Student: The target is a DUF7693 domain-containing protein from Pseudomonas, or possibly one domain of it. Its sequence is: MTATAATVSAREAYQVLKDMALETRVISACAAADDTVSVETDGWRMVLLTQGTVLVGCQHCRSPDGRHGSLDSWQRYGTNPVALMSTWEHAQVERLLSVSQRQLHDTPV

The starting binder is a nanobody: QLQLVESGGGLVQAGGSMRLSCAASRNIRLYTVGWHRQAPGKQRELVAKITLNKLTYADSVKGRFTISRDNTKNTVYLQMNSLKVEDTAVYYCAAEDWFTDDYYWGQGTQVTVSS

Predicted structure:
């Protein structure tokens, strides 16, 4: 009875990250705060965990159609969309987030 | 749950400047925040908003108004320069939780621009 369409799987969230690395999805808004980076791309909303410039996880996300995924929904341990990423995908997303954050850091506060 | 309190409104001469403030009761980092306004006999319209790092302005205020946010004070500002009589309205602070879409309004503050 619990529909899979009510949640976002780790592989679905990974596909969004992969598409960002490939630049087939464009980051439309981005903001860094403490150890997180909030990202909007193609109507997806993702809160990513970082250590400095290093992407270490995905805390939670929301699909354009309102489905949710989080570390809890992906299980307690061992499954995180970021853990599915290749070394190249890691480097690409980290670079794109850094560029987007730097440009947005100059926005008046 | 989220409370918004506007301040800074009042009477100002055309060509003058005014700064509105909106204090939030909690951290607003993950909210779309901004101002709407409603002039007598008109529908409420968006003036300016901030979504994460993206700024959006109504065409009628571009180049004259600047929205900004101080996350350490949980406060959003609207700097209004080169004010015109047609800017006369009640200005409302609004916040939409970026992740959940829950929406909150302040009470509004009157801005009156006299010639």

Where does it sit?

Tutor: On a set of target strands, with small residues from Ala29 to Ala33, then Ser38, Val39 and the charged Glu40, Arg45 and Arg62. The target's C-terminal stretch lies alongside. Numbering is sequential along each chain, with no antibody scheme. All structures and effects here come from computation, not experiment.

Student: Does tyrosine in place of Trp98 make a stronger binder than the start, our working design?

Tutor: No, it is predicted to be far weaker. In the binder's CDR3 loop, Trp98 rests against the target's Ser38, Val39 and Arg45 and hydrogen-bonds to Glu40. The mutant has no reliable placement. Tyrosine can also donate a hydrogen bond, but probably cannot match tryptophan's breadth and geometry.

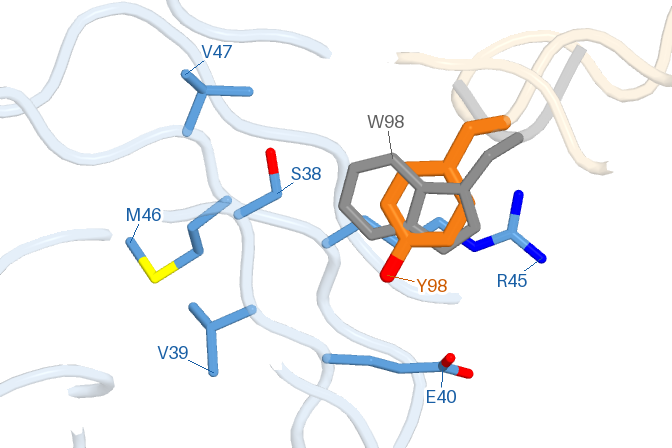
Tyrosine (orange) in place of binder Trp98 (gray), with target residues including Ser38, Glu40 and Arg45 in blue. Only one of the repeated predictions is pictured each time, with dashes for its possible hydrogen bonds; some don't hold up in repeat predictions, and the text doesn't count them.

Student: Is the mutant with glutamate in place of Arg29 and alanine in place of Phe99 a downgrade?

Tutor: Yes, a large predicted downgrade, with no convincing binding mode. Arg29, in CDR1, touches target Ala33, while Phe99 lies against the target's Arg45, His60, Cys61, Arg62 and His68. Losing that ring seems costly, though the charge reversal may contribute.

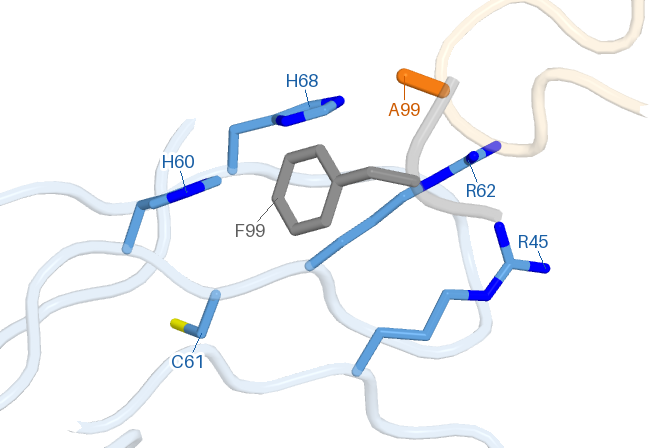
Alanine in place of binder Phe99, overlaid on the earlier pose beside target Arg45, His60 and His68.

Student: How do histidine in place of Leu30 and valine in place of Leu52 alter recognition?

Tutor: Modelled recognition worsens sharply. Leu30 only grazes target Ser38, but Leu52, in CDR2, covers the target's Ala29, Cys30, Ala31 and Ser38. Shorter valine may not reach these small residues, but the mutant's position is uncertain and neither edit is isolated.

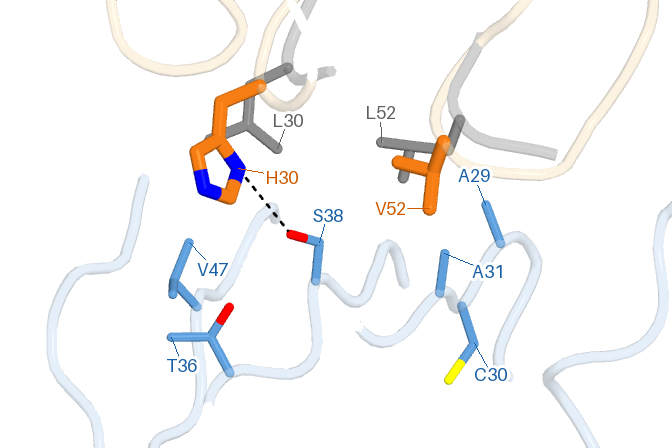
Valine in place of binder Leu52 and histidine in place of Leu30, near target Ala29, Ala31 and Ser38.

Student: Should proline in place of Thr51 and glutamate in place of Asp101 go into affinity maturation?

Tutor: No, they are expected to undermine binding badly. Thr51 skims the target's Ala29 and Glu40, and Asp101 forms salt bridges with its Arg45 and Arg62. The mutant has no dependable fit. Proline might distort CDR2, or the longer glutamate might misplace the charge.

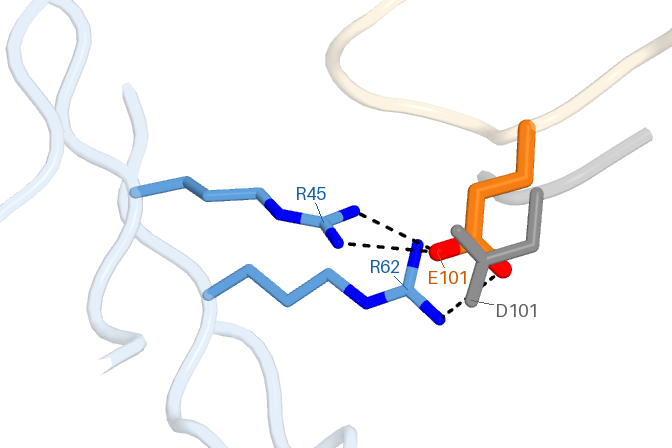
Glutamate in place of binder Asp101, with target Arg45 and Arg62.

Student: Do glutamine in place of Arg29 and asparagine in place of Leu52 leave affinity intact?

Tutor: No, predicted affinity drops steeply, and no clear arrangement replaces the old contacts around target Ala29 to Ala33. Asparagine is near leucine's size but polar, so it plausibly suits this largely nonpolar patch poorly. The glutamine could matter too.

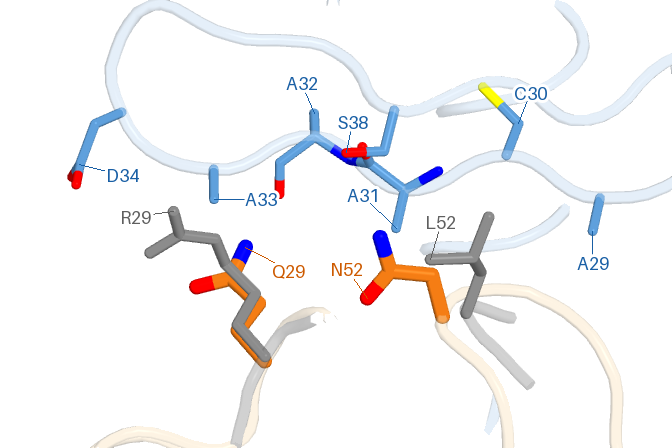
Asparagine in place of binder Leu52 and glutamine in place of Arg29, overlaid on the earlier pose along target Ala29 to Asp34.

Student: Do phenylalanine in place of Leu30 and glycine in place of Asn53 give a stronger binder?

Tutor: No, a far weaker one by prediction, without a trustworthy pose. Asn53 hydrogen-bonds to the backbone of target Cys30 and leans on target Leu104. Glycine removes that side chain, while phenylalanine may crowd a spot where leucine hardly meets the target.

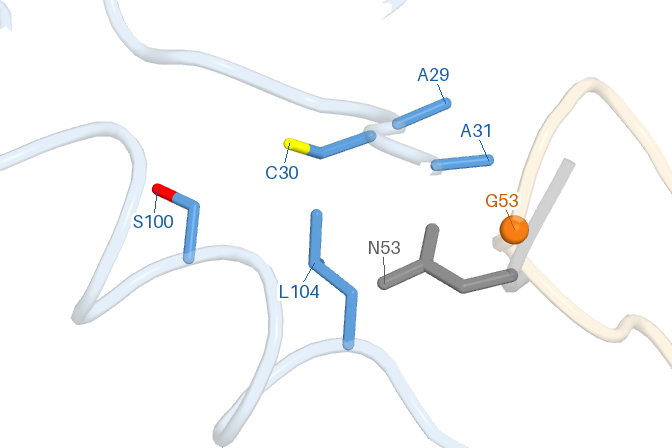
Glycine in place of binder Asn53, near target Cys30 and Leu104.

Student: Should histidine in place of Asn53 with valine in place of Phe99 count as a downgrade?

Tutor: Yes, a severe computed downgrade. The mutant cannot be placed with confidence. I infer that valine is too small for phenylalanine's surface around target His60, or that histidine cannot reproduce asparagine's bond to target Cys30, or both.

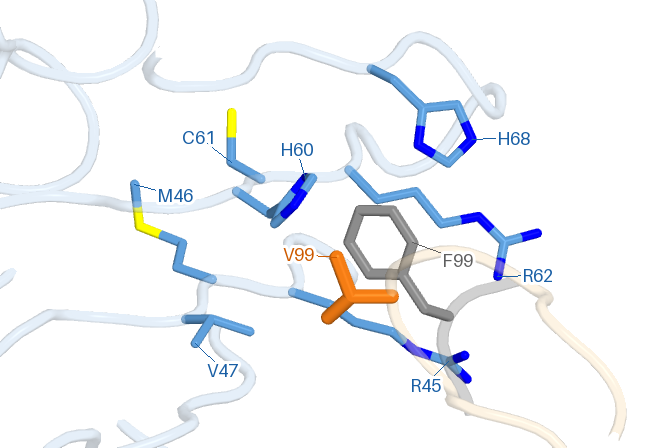
Valine in place of binder Phe99, near target His60, Arg62 and His68.

Student: What does glycine in place of Leu55 do to recognition?

Tutor: Predicted recognition becomes much worse, with no settled binding mode. Leu55, in CDR2, has no consistent target contact here, so the contacts do not explain it.

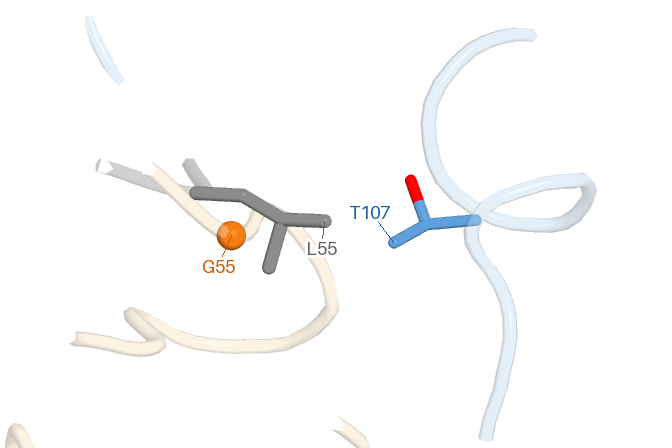
Glycine in place of binder Leu55, overlaid on the earlier pose with target Thr107.

Student: Does phenylalanine in place of Asn53 belong in affinity maturation?

Tutor: It is optional; predicted binding is about the same, and the working design keeps asparagine. The hydrogen bond to target Cys30 goes, and the binder shifts to lay the ring on the target's Ala29 to Ala31, Ser38 and Glu40. Binder Leu52 gives up the first of those stretches, while Leu30 and Trp98 reach target Val47. New packing seems to offset the losses.

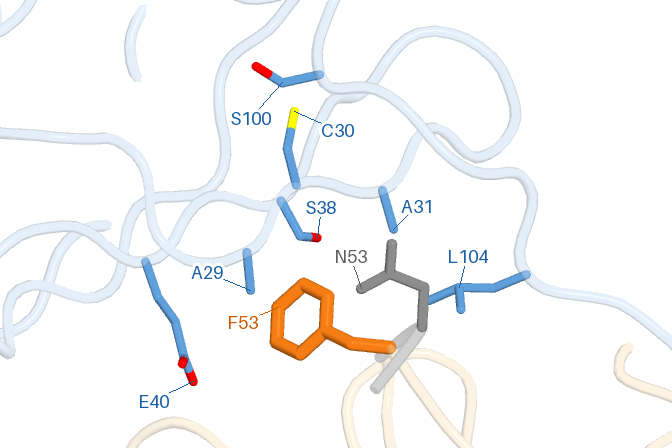
Phenylalanine in place of binder Asn53, with target Ala29 to Ala31, Ser38 and Glu40.

Student: Is affinity intact with serine in place of Asn53?

Tutor: No, computed affinity falls a long way, and the placement becomes unreliable. Serine may be too short for asparagine's bond to target Cys30 and too small to compensate through packing, as phenylalanine appears to.

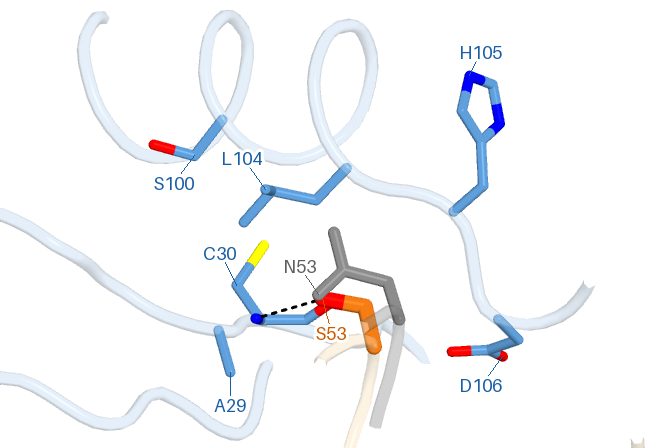
Serine in place of binder Asn53, near target Cys30, Ser100 and Leu104.

Student: Is the mutant with histidine in place of Arg29 a stronger binder?

Tutor: Yes, it is predicted to be stronger and becomes the working design. Arginine meets target Ala33, whereas histidine also meets Ala31. Binder Leu52 adds contact with target Val39, and Trp98 gains a backbone hydrogen bond to target Arg62. A compact ring probably sits better on these alanines than a long, charged chain.

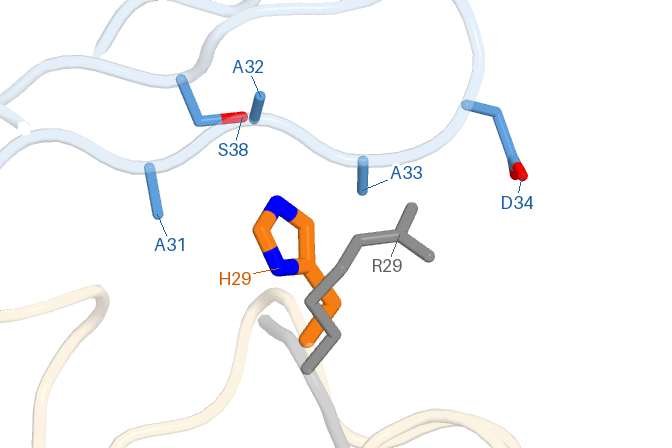
Histidine in place of binder Arg29, beside target Ala31 to Asp34.

Student: On this working design, is glycine in place of Leu55 a downgrade?

Tutor: No, essentially a lateral move in the predictions, and leucine stays. Here Leu55 touches the target's His105 and Asp106, and its backbone bonds to that of target Thr107. Glycine keeps no stable contact, so these interactions seem dispensable. The contacts do not explain why the same edit costs the starting design so much.

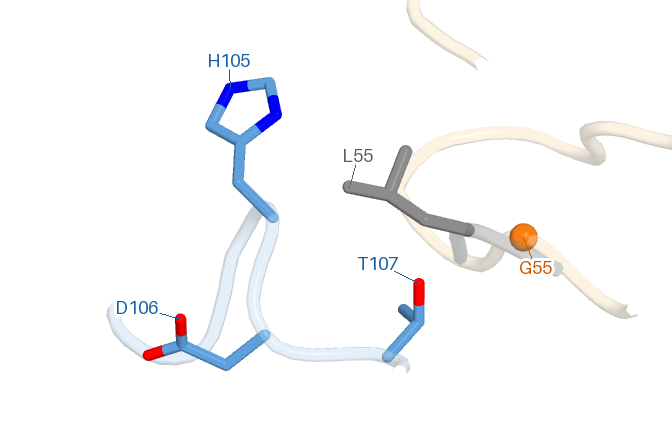
Glycine in place of binder Leu55, with target His105, Asp106 and Thr107.

Student: How do tyrosine in place of Leu52 and leucine in place of Trp98 change recognition?

Tutor: It worsens greatly in the model. Leu98 keeps the backbone hydrogen bonds but loses tryptophan's packing against target Ser38, Val39 and Arg45. Tyr52 trades target Ala31 for Glu40. The binder shifts, gaining hydrogen bonds to target Thr36 and Ala32 while its Asn53 loses those to Cys30 and Ser100. Either lost bulk at 98 or added bulk at 52 could be responsible.

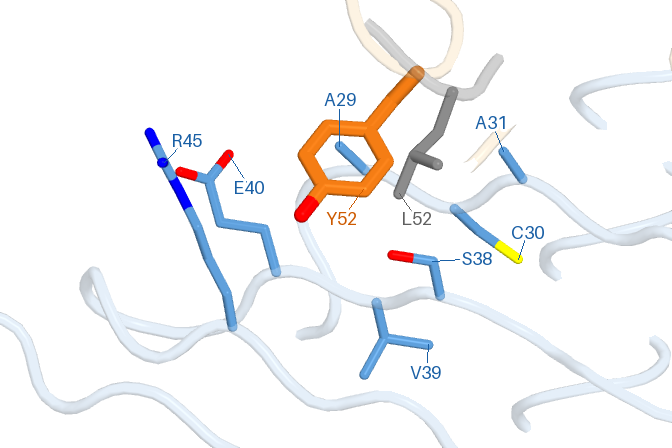
Tyrosine in place of binder Leu52, near target Ala29 to Ala31 and Ser38 to Glu40.

Student: Should asparagine in place of Tyr57 and isoleucine in place of Asp101 go into affinity maturation?

Tutor: Yes, together they boost predicted binding, and both enter the working design. Binder position 57 only brushes the target's tail either way. Isoleucine gives up the salt bridges to target Arg45 and Arg62, and binder Trp98 loses its backbone bond to the latter. Binder Glu96 now pairs with Arg45, which may compensate, but the contacts do not clearly explain the gain.

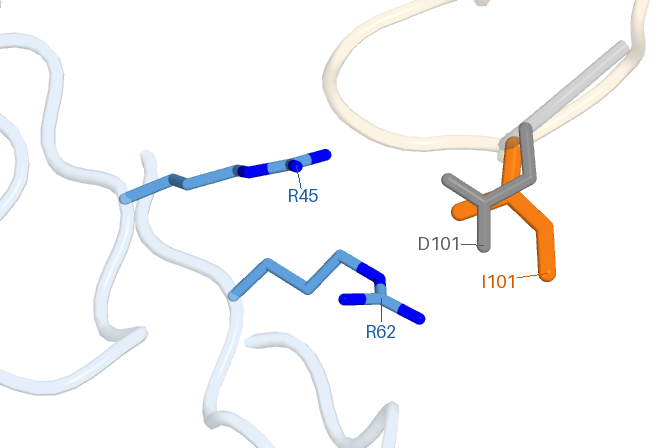
Isoleucine in place of binder Asp101, with target Arg45 and Arg62.

Student: Do tryptophan in place of Phe99 and aspartate in place of Ile101 leave affinity unchanged?

Tutor: No, predicted affinity actually increases, and both are carried forward. Trp99 keeps phenylalanine's target partners: Arg45, Val47, His60 to Arg62, and His68. Asp101 restores its salt bridges as binder Glu96 loses its own, and Trp98 gains packing against target Glu40 and Met46, plus a hydrogen bond to Glu40. The broader ring may fill the site better, but its effect cannot be separated from the returning charge.

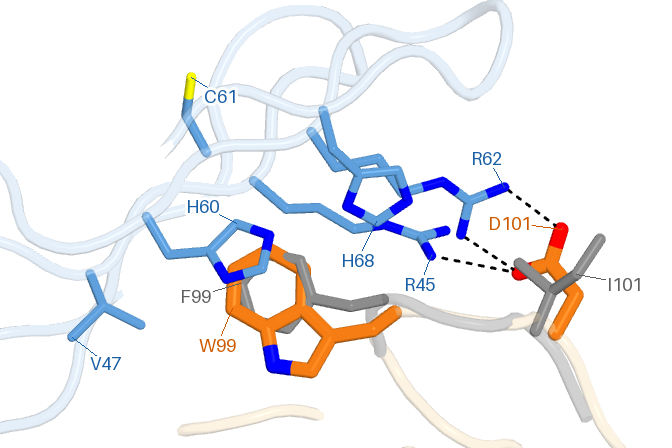
Tryptophan in place of binder Phe99 and aspartate in place of Ile101, near target Arg45, His60, Arg62 and His68.

Student: Do asparagine in place of Leu30 and glutamine in place of Trp99 strengthen the binder?

Tutor: No, it is expected to be much weaker. Asn30 gains a hydrogen bond to target Ser38, but Gln99 retains only packing against target His60 and a backbone bond to His68. Binder Trp98 also loses its hold on target Glu40 and Arg62. A new polar contact apparently cannot repay the lost aromatic surface, though both edits may contribute.

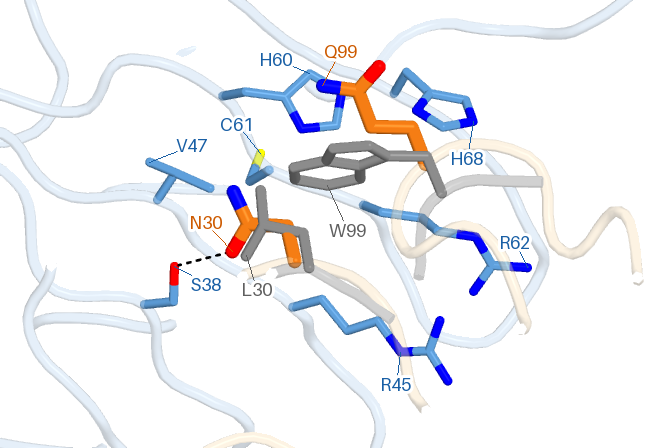
Glutamine in place of binder Trp99 and asparagine in place of Leu30, near target Ser38, His60 and His68.

Student: Would phenylalanine in place of Trp98 be a downgrade?

Tutor: Yes, a large one by prediction. Phenylalanine keeps the backbone bonds and still touches target Arg45, but loses Ser38, Val39, Glu40 and Met46. It also lacks the ring NH that can bond to Glu40. Since tyrosine fares badly too, tryptophan's particular size and shape seem to matter beyond being aromatic.

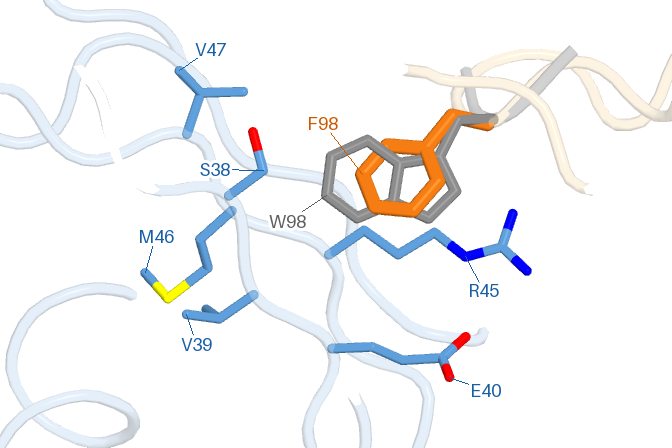
Phenylalanine in place of binder Trp98, with target Ser38 to Glu40 and Arg45 to Val47.

Student: How do isoleucine in place of Leu55 and methionine in place of Trp99 affect recognition?

Tutor: Predicted recognition worsens, so neither is kept. Ile55 makes backbone bonds with the target's tail but loses leucine's packing there. Met99 touches target Arg45 and His60 but lets go of Val47, Cys61 and His68, and binder Trp98 loses its bond to target Glu40. Flexible methionine probably replaces a flat ring only partly, although isoleucine may share the cost.

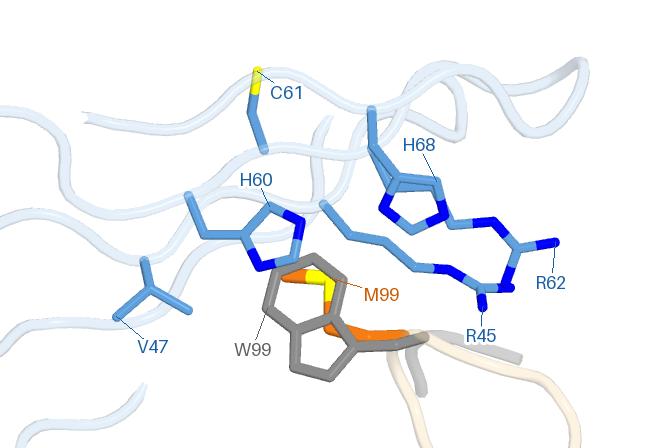
Methionine in place of binder Trp99, near target Arg45, His60 and Arg62.

Student: Which design comes out best overall?

Tutor: The one with histidine in place of Arg29, asparagine in place of Tyr57 and tryptophan in place of Phe99. It is predicted to bind far better than the start, with a confidently modelled interface. Its sequence is: QLQLVESGGGLVQAGGSMRLSCAASRNIHLYTVGWHRQAPGKQRELVAKITLNKLTNADSVKGRFTISRDNTKNTVYLQMNSLKVEDTAVYYCAAEDWWTDDYYWGQGTQVTVSS

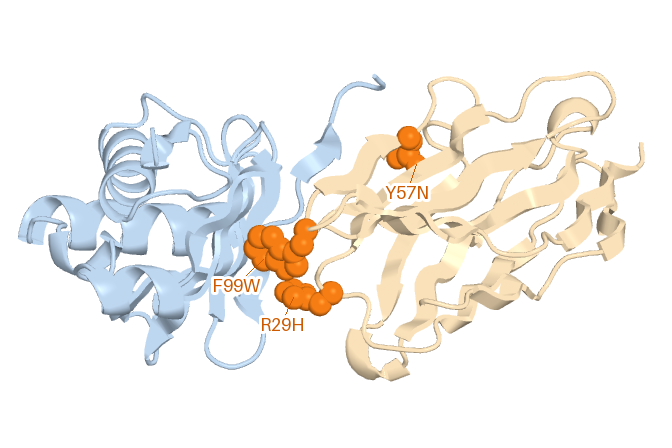
The final complex, with the target pale blue, the binder pale orange and side chains that differ from the start as orange spheres.

Student: What does this target want from a binder?

Tutor: The predictions favor broad aromatic rings in CDR3: tryptophan at 98, spanning target Ser38 to Glu40 and Arg45, and tryptophan or phenylalanine at 99, against target His60, Arg62 and His68. Binder Asp101 complements the target's arginines, though one improved mutant does without it.

On the alanine-rich strand, they favor a compact histidine at binder position 29, leucine at 52, and asparagine at 53 to bond with the target backbone, with phenylalanine tolerated there. Binder Lys54 pairs with target Asp106 and Leu55 lies along the same tail, but the former is never varied and the latter's importance depends on the background. The predictions argue against smaller rings at 98 and serine at 53 and, less certainly because the edits come paired, against replacing Leu52 or putting nonaromatic residues at 99.